# Shaping a nanobody against glutamate 5-kinase

An aspartate sits on a helix near the start of this Bradyrhizobium glutamate 5-kinase sequence, in a stretch that mixes acidic and hydrophobic side chains. What should a nanobody offer such a surface? Nothing here was measured: all structures and binding effects are computed predictions.

Target sequence: MLAEDLQGDIAELLDDPDYGRKVVLRREVPGTYDETTGATAPATQLSNTTRGLLLGYRDSLVDGTLIKRGDRKCILRVKGMTMSPQETDLLDVFDKTGKVITDTYTVVSFKTGELGGVPYLYTLQVRK

Starting nanobody: QVQLVESGGGLVQPGGSLRLSCAASRSISSGFTPGWYRQAPGKERESVASHRRYKPAEYADSVKGRFTISRDNAKNTVYLQMNSLKPEDTAVYYCTTYNDFINLHSWGQGTQVTVSS

Computed backbone of the complex, before any changes:
């Protein structure tokens, strides 16, 4: 069993509209300083469109410090992604049509499921 | 959520056969592990059969060689073929499925199987 097999299983799950929603993970990347011109290049945007499923945390886990009321868990389809999640990334969650953003969250923390160093699952803790 | 509906239960004589069916309300092929549990009167619910993706089907020792789990992915249906039935197989049989990625465990309402002469 390879990481790619698990990626495929997760993709099939999250591509099903009964389970997944369109999401966009995005990050601003600061521009670099150019010593020749004395200027800093404009910031760029890094983003990946993928599928995600938002879940609640159990009430017993909500402690007001690490996991706050209203925090959500989001699993992501990894297949086809070129970026890995980072804290402070933004996550746009779309409606069933995939055209309207219903929520934008900030990534508070994340876990990576891996086999042989190959990611097959990202699990995010997200907060508004 | 996945709704599961069992059918095919009934009254049968010892040594007889039944085939249980379980229709799922939506796809259960991707990462879902279908299974069957049973609960006899006054006993704890027990696993009868399960078929994790990429592994051989697993069976309780008491039913090995007599019961066979299978599925038809085109119909989103899981089956339990029960042969050489014994009075000890009398129970309510529940179709189940579990998805490790989302920690989702779904149960049907159950179907009664009674093995009696």
């Amino acid at each position: 069993m390879l990481a790619e097999d698990l990626q495929g299983d997760i993709a099939e799950l999250l591509d099903d509209p009964d389970y997944g929603r369109k999401v966009v993970l995005r990050r601003e990347v600061p521009g670099t300083y150019d010593e020749t011109t004395g200027a800093t290049a404009p910031a760029t945007q890094l983003s990946n469109t993928t599928r995600g499923l938002l879940l609640g945390y159990r009430d017993s886990l909500v402690d007001g410090t690490l996991i706050k009321r209203g925090d959500r868990k989001c699993i992501l389809r990894v297949k086809g992604m070129t970026m890995s999640p980072q804290e402070t990334d933004l996550l746009d969650v779309f409606d069933k049509t995939g055209k309207v953003i219903t929520d934008t969250y900030t990534v508070v923390s994340f876990k990576t499921g891996e086999l042989g160093g190959v990611p097959y699952l990202y699990t995010l803790q997200v907060r508004k | 959520q996945v709704q599961l509906v069992e059918s095919g239960g009934g009254l049968v004589q010892p040594g007889g056969s039944l085939r249980l069916s379980c229709a799922a309300s939506r796809s259960i092929s991707s990462g879902f592990t279908p299974g069957w549990y049973r609960q006899a009167p006054g006993k704890e619910r027990e696993s009868v059969a399960s078929h994790r993706r990429y592994k051989p089907a697993e069976y309780a020792d008491s039913v090995k060689g007599r019961f066979t789990i299978s599925r038809d992915n085109a119909k989103n249906t899981v089956y339990l073929q029960m042969n050489s039935l014994k009075p000890e197989d009398t129970a309510v049989y529940y179709c189940t499925t579990y998805n490790d990625f989302i920690n989702l465990h779904s149960w049907g309402q159950g179907t009664q199987v009674t093995v009696s002469s």

Numbering runs sequentially along each chain rather than following an antibody scheme. Each candidate mutates the baseline, the best nanobody so far, and is compared with it.

## F to Y at position 32, L to G at position 104

F32 in CDR1 rests against target L13 and Y19, while L104 in CDR3 has no lasting contact. What if one gains a hydroxyl and the other loses its side chain?

The pair is predicted to be damaging. No reliable pose emerges, and neither mutation can be singled out.

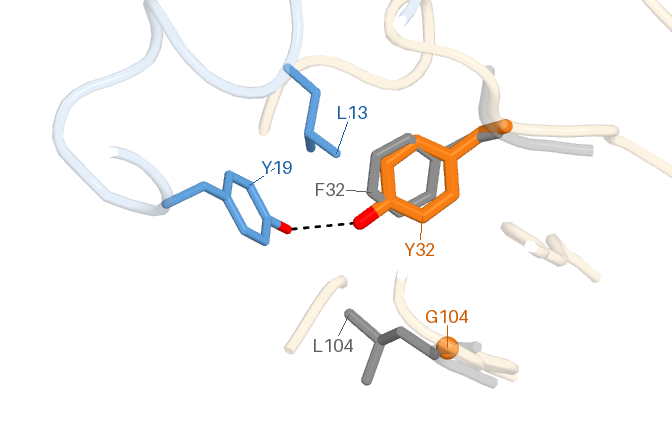
Mutations at 32 and 104 near target L13 and Y19, with old side chains gray, new ones orange and target residues blue. Throughout, dashed lines are the polar contacts of just the one model drawn; the text goes by what most predictions agree on, which may be fewer bonds.

## S to N at position 29, G to S at position 31

In CDR1, S29 grazes target E12 and G31 grazes D9. Will larger polar residues suit them?

This candidate is predicted to bind more tightly and becomes the baseline. N29 hydrogen-bonds to target D16 and the E12 backbone, and S31 meets L13. Either mutation may be responsible.

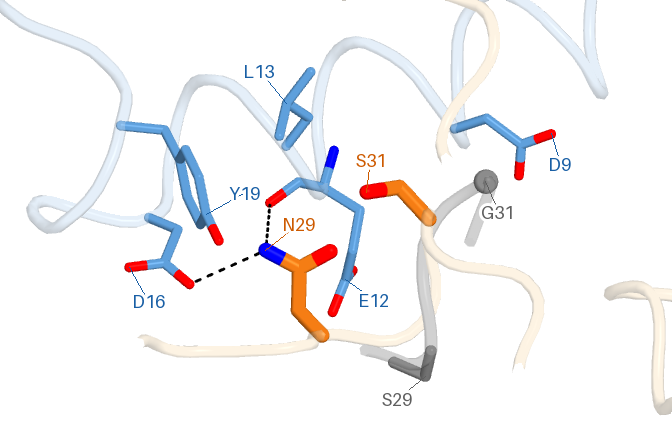
Mutations at 29 and 31 beside target D9, E12, L13 and D16.

## I to Y at position 102

I102 in CDR3 leans on L55 in a target strand. Is there room for a ring?

Weaker binding is predicted. Y102 reaches target Y19, L53 and L55, but neighboring F101 loses D9. The ring may unsettle the loop's fit.

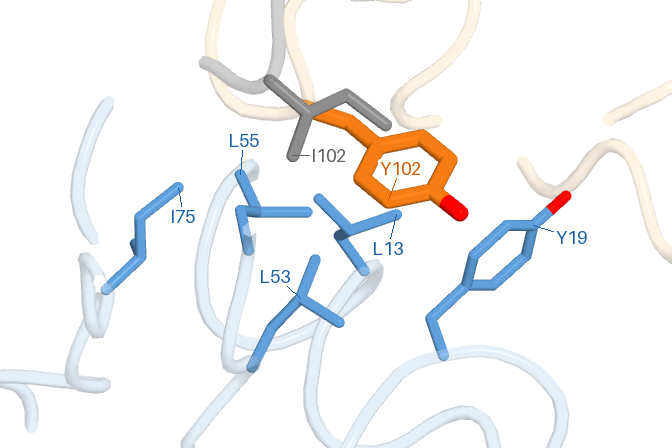
I to Y at 102 among target Y19, L53 and L55.

## F to V at position 101

F101 in CDR3 covers L6, D9 and I10 on the target helix. Can a smaller hydrophobic residue do that?

The mutation is predicted to be damaging. V101 touches target I10 and I75 but gives up L6 and D9, probably covering too little of the helix.

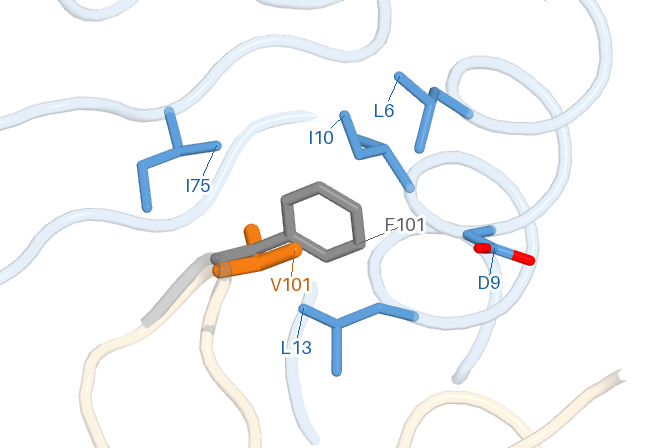
F to V at 101 near target L6, D9, I10 and I75.

## R to K at position 53

R53 in CDR2 only brushes target G8, D9 and E12. Does it matter which basic residue sits here?

Predicted binding barely changes, so arginine stays. K53 forms salt bridges with target D9 and E12, while binder S30 loses its packing against E12. Either positive side chain seems to serve.

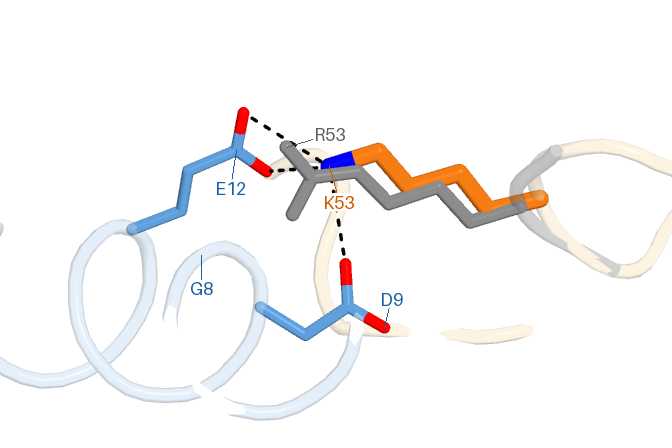
R to K at 53 facing target G8, D9 and E12.

## R to S at position 26, I to V at position 102

R26 in CDR1 hydrogen-bonds to the target's D18 backbone and lies against Y19, and I102 touches L55. What happens when both shrink?

The candidate is predicted to bind more weakly. S26 keeps only Y19, V102 shifts to L53, and CDR1 sheds contacts with target E12, L13 and D16. Either shortening could loosen the fit.

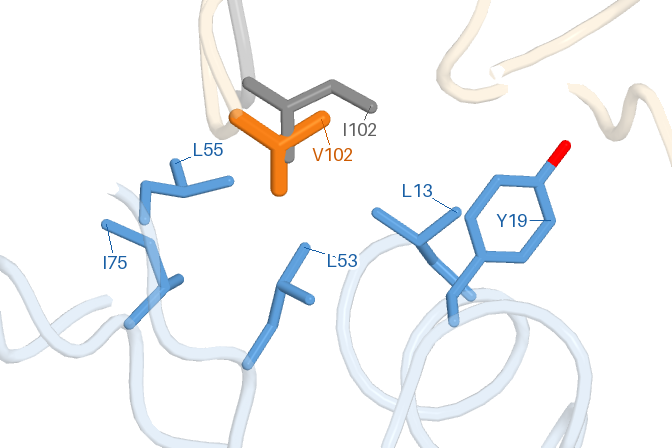
I to V at 102 near target L53 and L55.

## D to R at position 100

D100 in CDR3 holds no steady contact. Could reversing its charge matter?

The reversal is predicted to be advantageous and joins the baseline. R100 merely skims target L6, but binder R26 now forms salt bridges with D16 and D18, and S30 bonds to D9. A more positive binder plausibly suits this acidic surface.

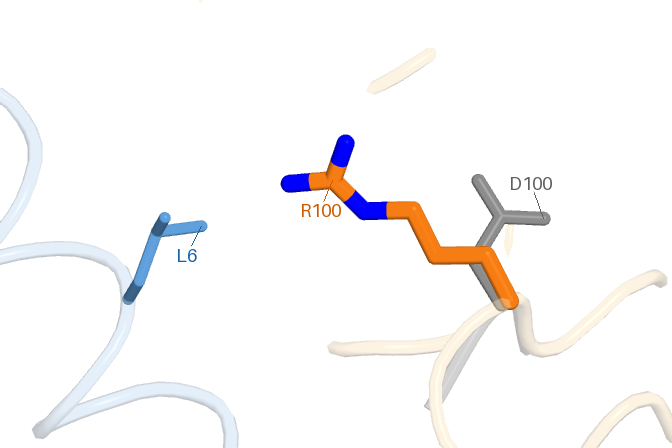
D to R at 100 beside target L6.

## R to Y at position 26, I to H at position 102

R26 pairs with target D16 and D18, and I102 nestles against L53, L55 and I75. How do rings fare at both positions?

Much weaker binding is predicted, with no dependable pose. A polar histidine among hydrophobic residues is a plausible cause, though the mutation at 26 may contribute.

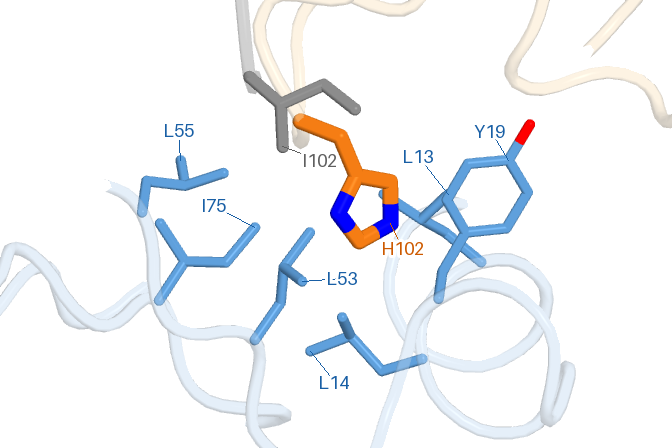
I to H at 102, overlaid on the baseline pose, near target L53, L55 and I75.

## S to H at position 30

S30 in CDR1 hydrogen-bonds to target D9 and E12. Can histidine take over?

The swap is predicted to be tolerated, without displacing the baseline. H30 bonds to and rests against E12, which may offset the lost bond to D9.

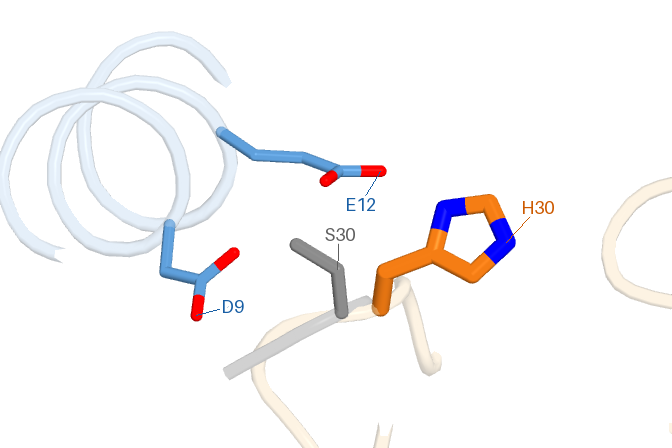
S to H at 30 beside target D9 and E12.

## Y to S at position 54, F to D at position 101

Y54 in CDR2 lies against target D5, and F101 against I10. Can small polar residues replace these rings?

The pair is predicted to be severely damaging, and no trustworthy pose is found. D101 would bring negative charge to hydrophobic I10 and acidic D9, although losing Y54 could also matter.

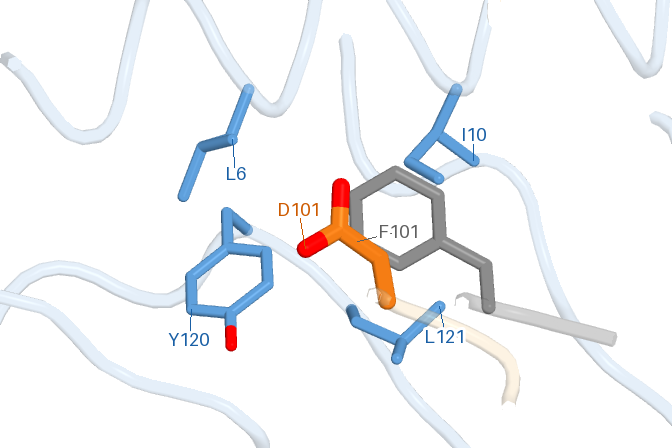
F to D at 101 near target L6, I10, Y120 and L121.

## S to N at position 31

S31 sits against target D9. Would an amide suit that spot?

This candidate is predicted to bind far more weakly. N31 adds a hydrogen bond to the D9 backbone, while binder S30 loses its bond to D9. That exchange hardly explains so large a drop, though space may be tight.

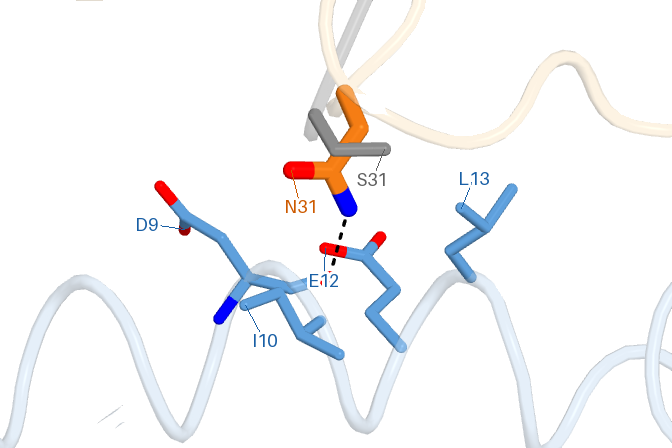
S to N at 31 near target D9, I10, E12 and L13.

## S to D at position 30, R to T at position 53

S30 bonds to target D9 and E12, and R53 forms a salt bridge with D9. What follows from adding an acid and removing a base?

Predicted binding weakens sharply. Neither new residue holds a contact. Both mutations make the binder more negative beside target carboxylates, so repulsion is a likely factor.

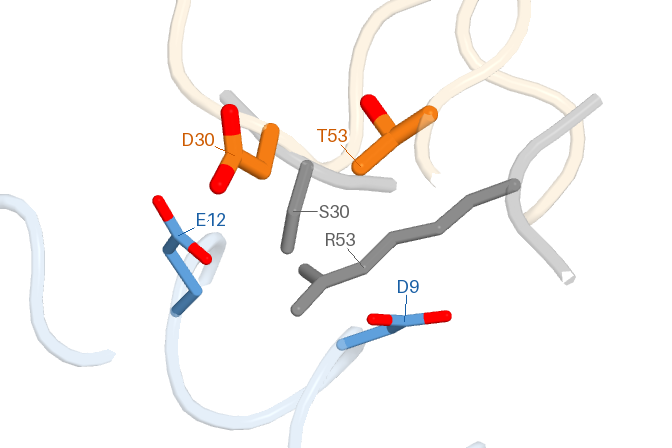
Mutations at 30 and 53 near target D9 and E12.

## R to M at position 26

R26 makes salt bridges with D16 and D18 in a target loop. Is its charge needed?

Methionine is predicted to be tolerated, and the baseline stands. M26 lies along target D18 and Y19, while binder S27 bonds to D16 and D18, apparently compensating for the lost bridges.

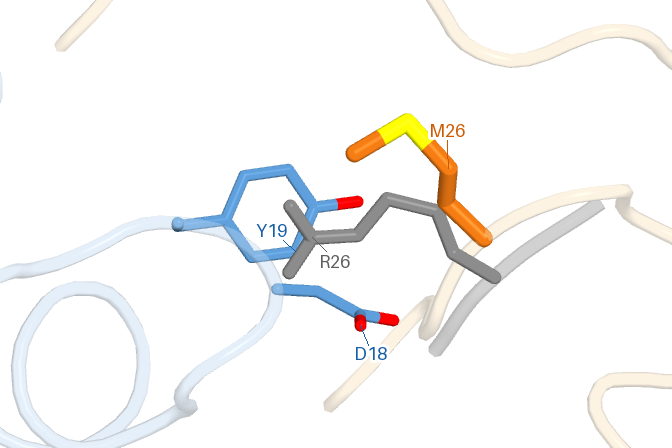
R to M at 26 near target D18 and Y19, with the old binder overlaid on the new pose.

## R to Y at position 52, K to Y at position 55

Neither R52 nor K55 in CDR2 engages the target steadily. What do tyrosines do in their place?

Tighter binding is predicted, making this the baseline. Both rings meet target M1. Y52 hydrogen-bonds to D9, Y55 bonds to D5 and the L2 backbone, and binder R53 gains a salt bridge with D5. Together these contacts seem to outweigh the lost charges and I102's loss of target L53 and I75.

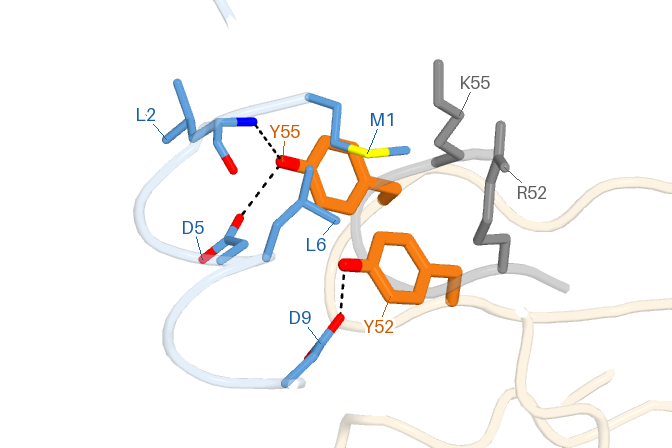
Mutations at 52 and 55 beside target M1, L2, D5 and D9.

## N to H at position 29

N29 rests against target E12. Will histidine make more of this position?

Binding is predicted to stay about the same, so asparagine remains. H29 bonds to target E12 and D16 and touches L13, which binder I102 loses. Extra contacts need not bring a net gain.

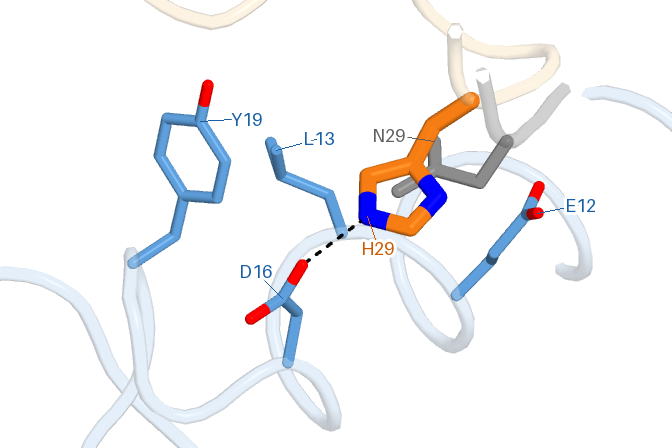
N to H at 29 near target E12, L13 and D16.

## F to T at position 32

F32 still lies against target L13 and Y19. Can threonine fill that space?

The mutation is predicted to be damaging. T32 makes no lasting contact, and binder I102 loses target L55. The ring probably both covers the patch and supports CDR3.

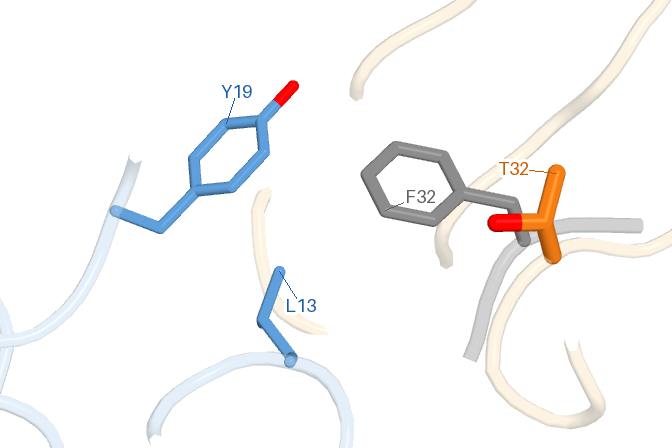
F to T at 32 near target L13 and Y19.

## P to V at position 34

P34 in CDR1 has no stable contact with the target. Is it free to change?

The candidate is predicted to bind much more weakly. V34 makes no steady contact either, yet binder S30 loses its bond to target D9 and Y54 its packing against D5. Proline may hold the loop's shape, but the contacts cannot establish that.

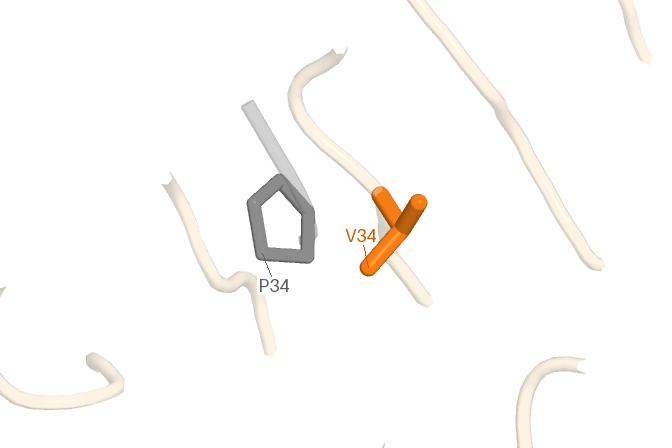
P to V at 34, with no target residue close enough to draw.

## What the predictions favor

The best design carries N29, S31, Y52, Y55 and R100. It is predicted to bind far more tightly than the start, with a confidently modelled interface.

Final nanobody: QVQLVESGGGLVQPGGSLRLSCAASRSINSSFTPGWYRQAPGKERESVASHYRYYPAEYADSVKGRFTISRDNAKNTVYLQMNSLKPEDTAVYYCTTYNRFINLHSWGQGTQVTVSS

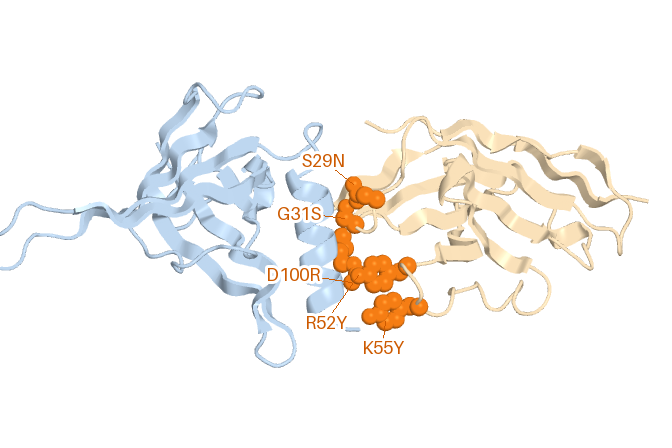
The final complex, with the target pale blue, the binder pale orange and mutated side chains as orange spheres.

For the target's hydrophobic surface, the predictions favor binder F32 against L13 and Y19, F101 against I10 and Y120, and I102 against L13, Y19 and L55. Avoid shrinking either phenylalanine or putting a ring at 102.

Around target D5, D9 and E12, they favor hydrogen-bond donors and positive charge: tyrosines at binder positions 52, 54 and 55, a basic residue at 53, asparagine or histidine at 29, and serine or histidine at 30. Arginine is preferred to aspartate at 100, while 26 accepts arginine or methionine. Avoid adding acids near the helix, enlarging S31, or assuming that P34 is expendable because it makes no contact.